The starting design is an antibody Fv modelled against a DUF190 domain-containing protein from Alphaproteobacteria.

Target sequence: MPNRFTVHHREVGMLRIYLKPSDKIGPRRFWGAKPLYRELIRTAKADGIINAVAQNTHYGFSNHEPIRENGSEIADPHLTICVELVGDRDQLDLFCRRHGDLLGDKVIVYN

Starting design: VH: QVQLVQSGAEVKKPGSSVKVSCKASGGNFSEEDTHWVRQAPGQGLEWIGRITPAIGQINYNQKFKGRATITADKSTSTAYMELSSLRSEDTAVYYCARRDYGRGGVLAYWGQGTLVTVSS VL: QIQLTQSPSSLSASVGDRVTITCSASSSVEGLYWYQQKPGKAPKAWIYYDDELVSGVPSRFSGSGSGTDYTLTISSLQPEDFATYYCQQEWDDPWTFGGGTKVEIK

Here is the predicted structure of the unmutated complex.
């Protein structure tokens, strides 16, 4: 009798942010040198987002930029990364309102 | 600039409840988390939980889940933390705090603290 | 939950001394924060992300570390540095603080 789970129906969404490994959070001398994808994940964690991952891509492009392919042991600073957030729709809406400066001109898909 | 003003000190008996208020001015109360942190006399800091008023989301330290109740009133920009079934070890200064958004999770703005004394 | 262990729990040092405070996490974190607290006052944010000073913090303070081991260093202790210092992590809920290091000036 498998009754170890309670099923909760929630209105969850998914936010996908396409960026590059070379993207940084502003030209800051103190903390702004950190990679944008790391800051997005850290910020999502601090906001209480349920899931946040950064995924390397193997082959593709974003925002009409040239096609890139992962064929090197050294990371291509222009190869697209997808940062994916999963959470309640209200939470993801709030994330976008709070952190517009991090999101900037990135291609964002919200489902 | 964000300012947080807390309710005054309280003396309580074991088994009772206390509700501490934290009125905010400045910043965006609705969209910014309010955190609660306590400090027993001569001891370190302990995170109780946080509330996100705009979406009504509350995250508790599991240690306090079932005893702590965090709420917010957006119309008065006031957060509340209620702790029930008080014990002598709940004697502490209770702080509210807010993040400096854009700087990770650092708690940059703190209330003056509310001393809660639990004694018979 | 992630436990943060600070050492030493207290220390006494003379003005001008170099002081080092450590914070060890029970599992790897990607940076942490430091707070300064004086008696009767709320904590003040002091160092962001293990190594970035809050605006107005004197340059004699520095932070460093990675993974599980982090340090706060005061290169030349001043009388106003008498305080208790706490590390804090946000990597995982619940947010946790170190036990504190009380710095006393001889």
């Amino acid at each position: 009798m498998p009754n170890r789970f309670t099923v909760h129906h929630r209105e969850v969404g998914m936010l996908r942010i396409y960026l590059k490994p070379s993207d940084k959070i502003g030209p800051r001398r103190f903390w702004g040198a950190k990679p944008l994808y790391r800051e997005l994940i850290r910020t999502a964690k601090a906001d209480g987002i349920i899931n946040a991952v950064a995924q390397n891509t193997h082959y593709g492009f974003s925002n009409h930029e040239p096609i890139r392919e992962n064929g090197s042991e050294i990371a291509d600073p222009h190869l697209t990364i997808c940062v994916e957030l999963v959470g309640d729709r209200d939470q993801l809406d709030l994330f976008c309102r709070r952190h517009g400066d991090l999101l900037g001109d990135k291609v964002i898909v919200y489902n | 600039q964000v300012q947080l003003v807390q309710s005054g000190a309280e003396v309580k008996k074991p088994g009772s409840s206390v509700k501490v208020s934290c009125k905010a001015s400045g910043g965006n109360f609705s969209e910014e988390d309010t955190h609660w942190v306590r400090q027993a006399p001569g001891q370190g800091l302990e995170w109780i939980g946080r509330i996100t008023p705009a979406i009504g989301q509350i995250n508790y330290n599991q240690k306090f889940k079932g005893r702590a109740t965090i709420t917010a009133d957006k119309s008065t920009s006031t957060a509340y933390m209620e702790l029930s079934s008080l014990r002598s070890e709940d004697t502490a200064v209770y702080y509210c705090a807010r993040r400096d958004y854009g700087r990770g999770g650092v708690l940059a703005y703190w209330g003056q603290g509310t001393l809660v004394t639990v004694s018979s | 939950q992630i436990q943060l262990t600070q050492s030493p729990s207290s220390l006494s040092a003379s003005v001008g001394d170099r002081v080092t405070i450590t914070c060890s996490a029970s599992s790897s974190v990607e940076g942490l924060y430091w707070y300064q607290q004086k008696p009767g006052k709320a904590p003040k944010a002091w160092i962001y992300y293990d190594d970035e000073l809050v605006s107005g913090v004197p340059s004699r303070f520095s932070g460093s570390g990675s993974g599980t081991d982090y340090t706060l260093t005061i290169s030349s202790l001043q009388p106003e540095d008498f305080a208790t210092y706490y590390c804090q992590q946000e990597w995982d809920d619940p947010w946790t603080f170190g036990g504190g290091t009380k710095v006393e000036i001889k």

HC and LC mark the binder's heavy and light chains, each numbered sequentially, and residues without a prefix belong to the target. Every structure and binding effect here is computed, and none is measured.

The antibody sits on a largely helical surface rich in positive charge. HC E31 forms a salt bridge with R97, HC D33 with R98, LC E30 with R38 and R42, and LC D92 with K45. HC R99 pairs with D47 but also lies near the like-charged R98. HC I55 rests against D90, Q91 and L94, HC Y101 against R98 and H99, and LC Y49 against R42.

## Round 1: HC 31

Is it true that HC E31->D would leave binding unaffected?

Prediction: No, binding would rise.

Aspartate keeps the salt bridge to R97, the contact with L94 and the backbone hydrogen bond to R98, while HC R99 lets go of A46. The shorter acid may hold the same partners with less flexibility, though the contacts alone do not explain the gain. This variant becomes the template, the design on which further substitutions are made.

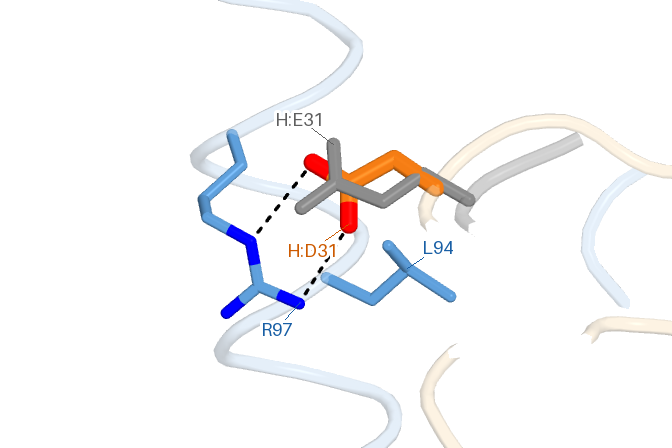
HC E31->D beside L94 and R97, with the old side chain gray, the new one orange and target residues blue. Here and below, any dashes link polar atoms that lie close in one sampled model; the text goes by what most predictions agree on, which may be fewer bonds.

## Round 2: HC 52, 57, 103 and LC 91

How does HC T52->V/HC Q57->D/HC R103->P/LC W91->Y bind compared with the template?

Prediction: It binds much as the template does.

HC D57 loses glutamine's hydrogen bond to Q91, and the other substitutions replace residues that only graze the target. New packing of HC I55 against L94 and HC R99 against A46 may compensate. The template stays.

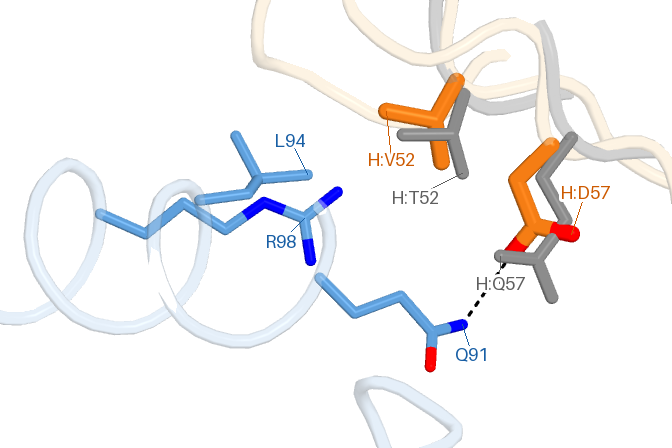
HC T52->V/HC Q57->D near Q91, L94 and R98.

## Round 3: HC 31, 57 and LC 52, 95

Is HC D31->Y/HC Q57->T/LC E52->Y/LC W95->F an improvement over the template?

Prediction: No, it's on par.

HC Y31 lies against R97 but cannot form a salt bridge, and HC T57 loses Q91. Meanwhile LC Y52 hydrogen-bonds to the I25 backbone and spreads over G26, P27 and R29, and LC F95 stays clear of the target. Gains and losses plausibly cancel, and nothing is carried forward.

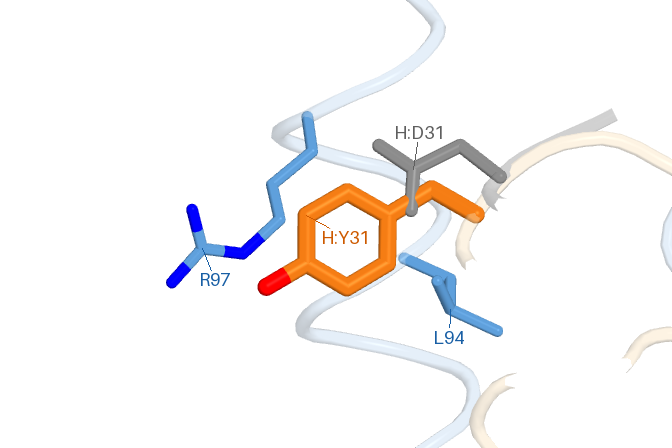
HC D31->Y beside L94 and R97.

## Round 4: HC 99, 101, 105 and LC 52

Would HC R99->Y/HC Y101->T/HC G105->M/LC E52->Q leave binding unaffected?

Prediction: Yes, essentially unaffected.

The pose shifts, and the salt bridges from HC R99 to D47 and LC D51 to K34 disappear. HC T101 still meets R98 and H99, HC M105 reaches T43, and LC Q52 trades P27 for W31. The new packing may offset the lost charge pairs. The template is unchanged.

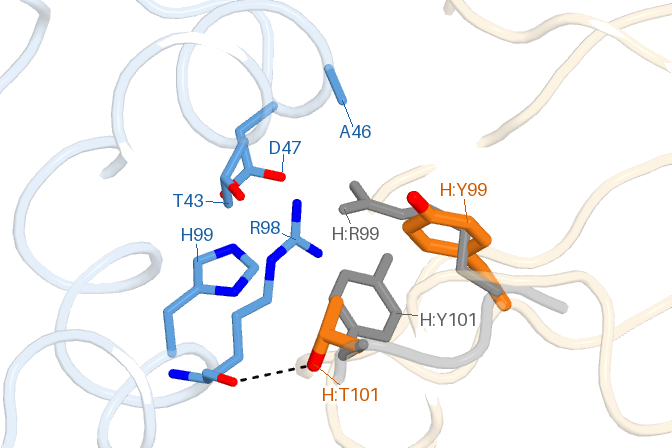
HC Y101->T/HC R99->Y with T43, A46, D47, R98 and H99.

## Round 5: HC 52, 103, 106 and LC 90

How does HC T52->D/HC R103->E/HC V106->Y/LC E90->N compare with the template?

Prediction: It binds far more weakly.

The original residues touch the target lightly at most, with HC T52 skirting L94 and R98. The variant cannot be placed reliably on the target, so there are no new contacts to read, and this round cannot single out a cause. All four substitutions are dropped.

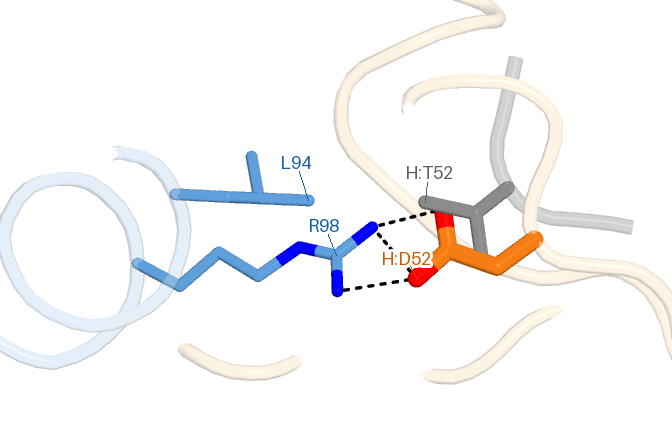
HC T52->D near L94 and R98.

## Round 6: HC 106 and LC 49

Is HC V106->A/LC Y49->W an improvement for binding?

Prediction: Yes, an improvement.

LC Y49 hydrogen-bonds to E39 and leans on E39 and R42. Tryptophan gives up that bond but extends the packing to K34, and LC W91 now meets R42. A broad ring suits the long carbon stretches of these charged side chains. HC 106 has no lasting target contact in either form, so the tryptophan is the likelier cause, though it is not tested alone. Both substitutions enter the template.

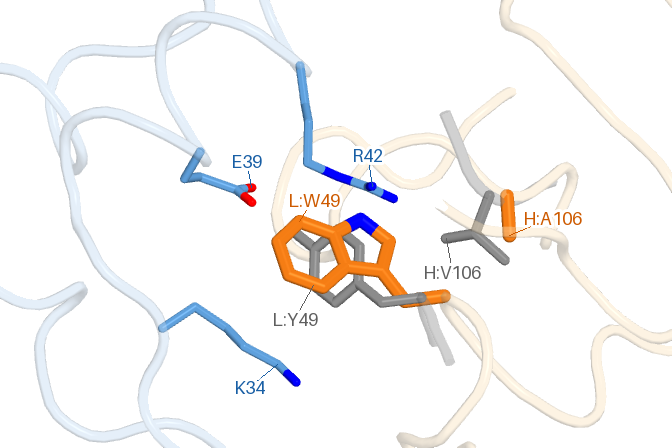
LC Y49->W/HC V106->A with K34, E39 and R42.

## Round 7: HC 31

Is it true that HC D31->T would make no difference to binding?

Prediction: No, binding would drop.

Threonine preserves the L94 contact and the backbone hydrogen bond to R98, but loses the salt bridge to R97. With nothing else changing, this suggests that the negative charge itself matters. HC D31 stays.

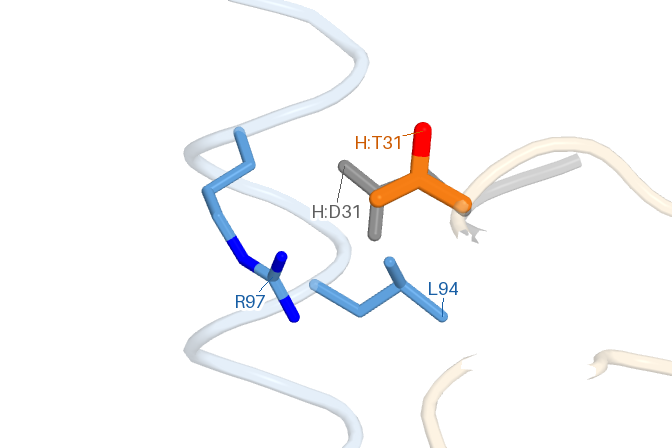
HC D31->T beside L94 and R97.

## Round 8: HC 31 and LC 52

How does HC D31->Y/LC E52->F bind relative to the template?

Prediction: It binds much more weakly.

Tyrosine again replaces the R97 salt bridge with packing. LC F52 covers G26, P27, R28 and K34, where glutamate only brushes F30, and LC D50 gains a salt bridge to K34. More contact evidently need not help. The lost HC acid probably contributes, but round 3 tolerates the same tyrosine in different company, so it cannot take all the blame. Neither substitution is kept.

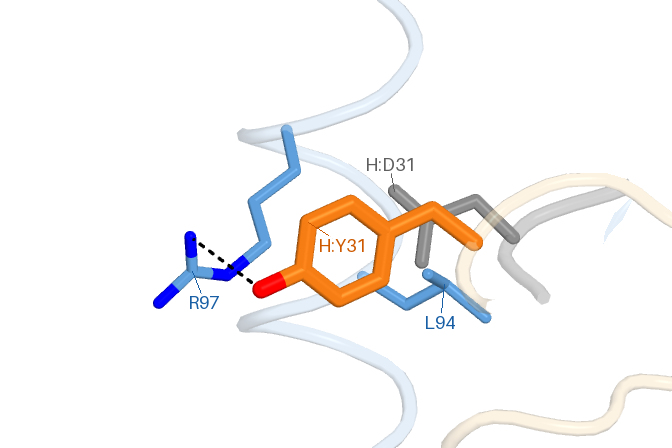
HC D31->Y with L94 and R97.

## Round 9: HC 33

Does HC D33->Y improve on the template?

Prediction: No, it's a step backward.

The ring lies against R98 in place of aspartate's salt bridge. The pose shifts, separating HC R99 from D47 and LC D51 from K34, although HC T52 gains a hydrogen bond to R98. A compact countercharge seems to suit this spot better than aromatic bulk, and HC D33 remains.

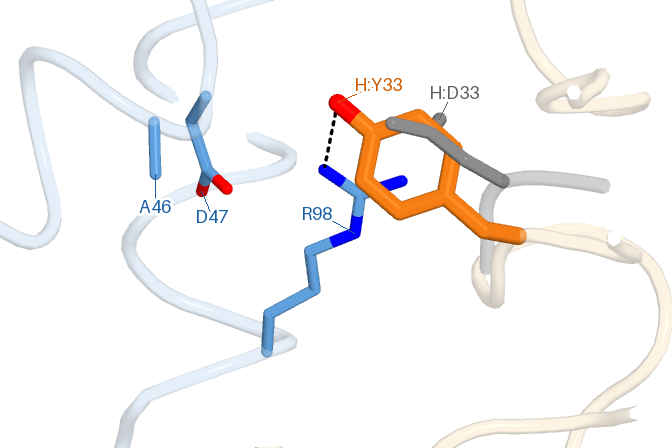
HC D33->Y near A46, D47 and R98.

## Round 10: HC 103

Would binding be unaffected by HC R103->Y?

Prediction: Yes, essentially unaffected.

Neither side chain holds on to the target. Elsewhere HC R50 gains a hydrogen bond to the A46 backbone, and LC W49 exchanges R42 for I25 and G26, apparently to no net effect. The template stands.

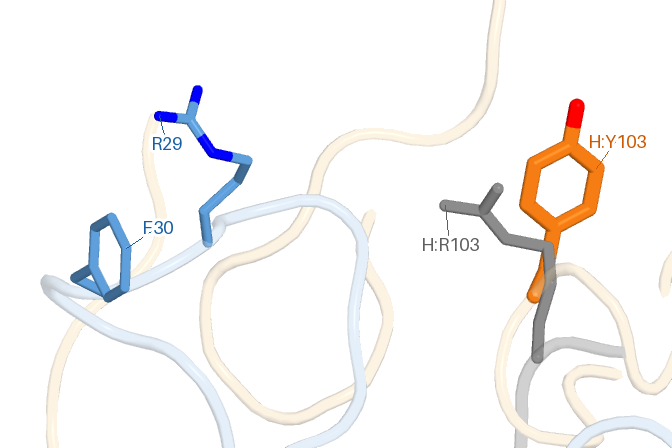
HC R103->Y with R29 and F30.

## Round 11: LC 91

How does LC W91->Y bind compared with the template?

Prediction: It binds about as well.

The smaller ring stays against K45 but loses the R42 contact and the backbone hydrogen bond to K45. LC E30 settles against R42, perhaps making up the difference. Either aromatic seems acceptable, and the template retains tryptophan.

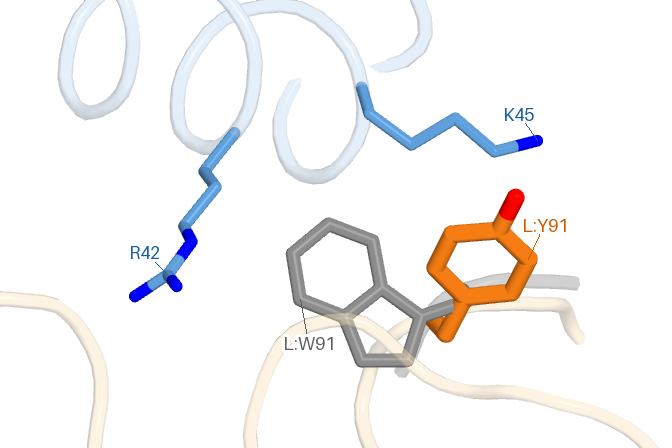
LC W91->Y beside R42 and K45.

## Round 12: LC 93

Is LC D93->M an improvement over the template?

Prediction: Yes, it binds better.

Aspartate has no stable partner on the target, and methionine only grazes A46. Elsewhere HC R50 and HC Q57 gain hydrogen bonds to the backbones of A46 and D47 respectively, and HC I55 meets L94. HC R99 leaves both D47 and the repelling R98, while LC D51 loses K34. Replacing an unpaired charge with a nonpolar side chain may let the interface settle differently. LC M93 joins the template.

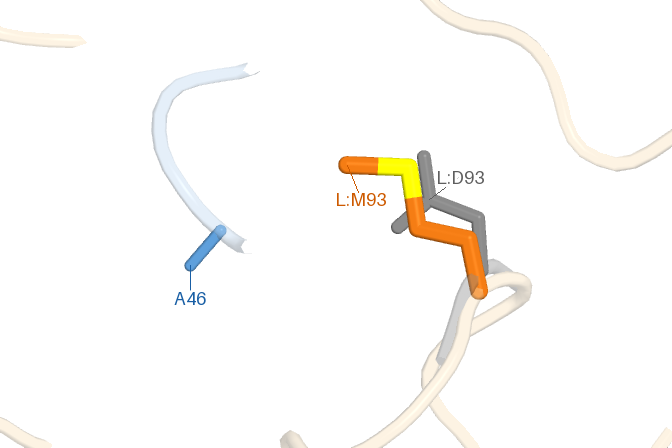
LC D93->M near A46, with the old binder laid onto the new pose.

## Round 13: HC 31, 55, 102 and LC 33

Is it true that HC D31->G/HC I55->R/HC G102->N/LC Y33->Q would leave binding unaffected?

Prediction: No, binding would drop sharply.

No dependable bound arrangement emerges. The substitutions remove the acid facing R97, the isoleucine against D90, Q91 and L94, and the tyrosine that hydrogen-bonds to R42. They also add positive charge near a basic surface and replace a flexible loop glycine. Any of these could contribute, and none is kept.

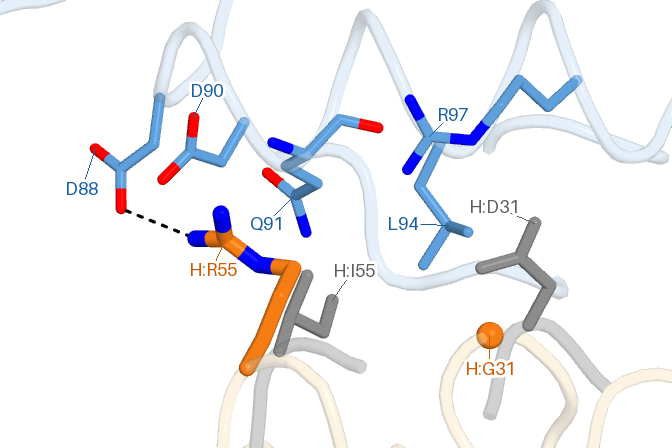
HC I55->R/HC D31->G with D88, D90, Q91, L94 and R97.

## Round 14: HC 32

How does HC E32->D compare with the template?

Prediction: It binds essentially as the template does.

Both acids merely skim R98, and a new contact between LC W95 and A46 brings no clear benefit. Unlike its neighbor HC 31, this position forms no salt bridge, which may be why length matters little. The template is unchanged.

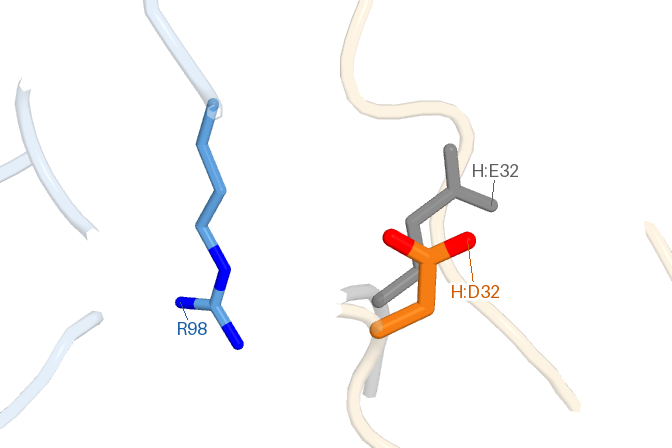
HC E32->D beside R98.

## Round 15: LC 31

Is LC G31->A an improvement for binding?

Prediction: No, it's on par.

Glycine makes no lasting contact, while alanine just reaches R42. HC G104 gains a backbone hydrogen bond to R42, and LC W95 meets A46. There seems to be room for a methyl group but little reward, so glycine stays.

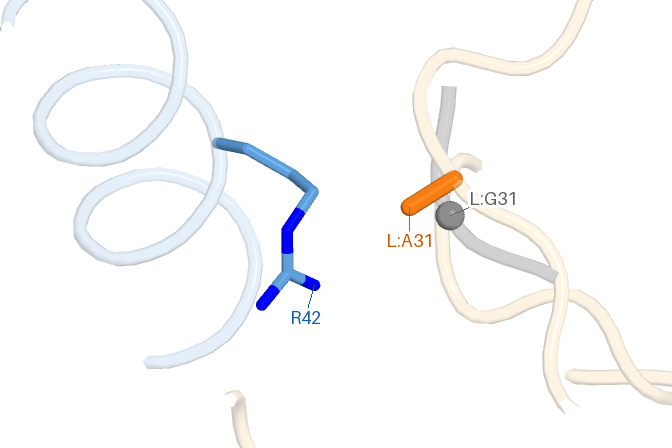
LC G31->A beside R42.

## Round 16: HC 32, 56, 103, 107

Would HC E32->D/HC G56->D/HC R103->Y/HC L107->F leave binding unaffected?

Prediction: No, binding would rise.

HC D32 still only skims R98, HC Y103 loses arginine's contact with G26, and HC D56 and HC F107 stay off the target. The gains appear in the other chain, where LC W49 reaches G26 and P27 and LC D51 regains its salt bridge to K34.

The effect looks indirect, perhaps arising from loop shape or a more negative net charge. HC E32->D and HC R103->Y are each neutral alone in earlier rounds, and the other two are never isolated, so the credit belongs to the set. All four enter the template.

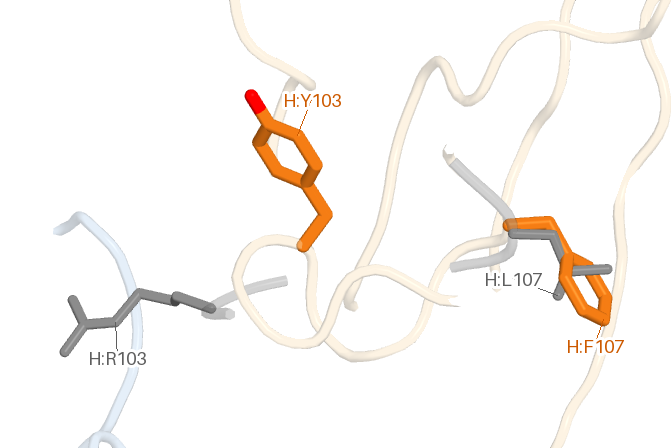
HC R103->Y/HC L107->F, with the old binder laid onto the new pose and no target residue close enough to draw.

## Round 17: HC 52

How does HC T52->D alone bind compared with the template?

Prediction: It binds far more weakly.

Threonine only brushes L94 and R98, yet with aspartate the binder has no reliable placement. Valine is tolerated within round 2, whereas both variants carrying aspartate fare badly. A plausible reading is that this spot needs a small, uncharged side chain, and that a nearby arginine cannot repay the cost of partly burying an acid. HC T52 stays.

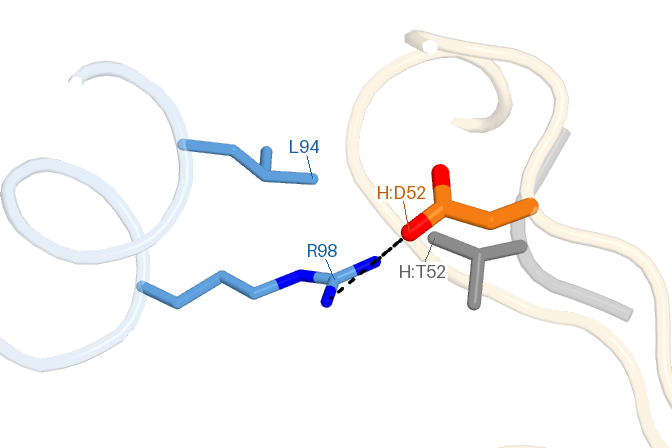
HC T52->D beside L94 and R98.

## The resulting design

The best design is the template from round 16, carrying HC E31->D/HC E32->D/HC G56->D/HC R103->Y/HC V106->A/HC L107->F/LC Y49->W/LC D93->M. It is predicted to bind far better than the starting design, with moderate confidence in the modelled interface.

Final design: VH: QVQLVQSGAEVKKPGSSVKVSCKASGGNFSDDDTHWVRQAPGQGLEWIGRITPAIDQINYNQKFKGRATITADKSTSTAYMELSSLRSEDTAVYYCARRDYGYGGAFAYWGQGTLVTVSS VL: QIQLTQSPSSLSASVGDRVTITCSASSSVEGLYWYQQKPGKAPKAWIYWDDELVSGVPSRFSGSGSGTDYTLTISSLQPEDFATYYCQQEWDMPWTFGGGTKVEIK

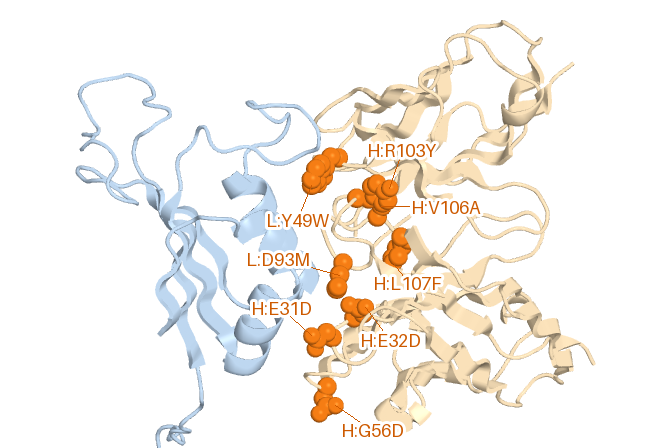
The whole final complex, with the target pale blue, the binder pale orange and side chains that differ from the start as orange spheres.

## What does this target want from a binder?

The predictions favor acids placed where they can pair with the target's basic residues. The clearest cases are HC D31 facing R97 and HC D33 facing R98. The final model also pairs LC E30 with R38, LC D51 with K34, LC E52 with R28 and LC D92 with K45, though none of these is tested alone.

Around those charges, the favored design supplies nonpolar and aromatic surface: HC I55 against L94, HC Y101 against R98 and H99, LC W49 across I25 to P27, K34 and E39, and an aromatic at LC 91. HC R50, HC Q57 and LC Y33 add hydrogen bonds, and methionine is preferred to an unpaired acid at LC 93.

The predictions argue against aspartate at HC 52, where a small neutral residue fits, and against trading the acids at HC 31 and HC 33 for neutral or bulky side chains. Extra contacts alone are no assurance of better predicted binding.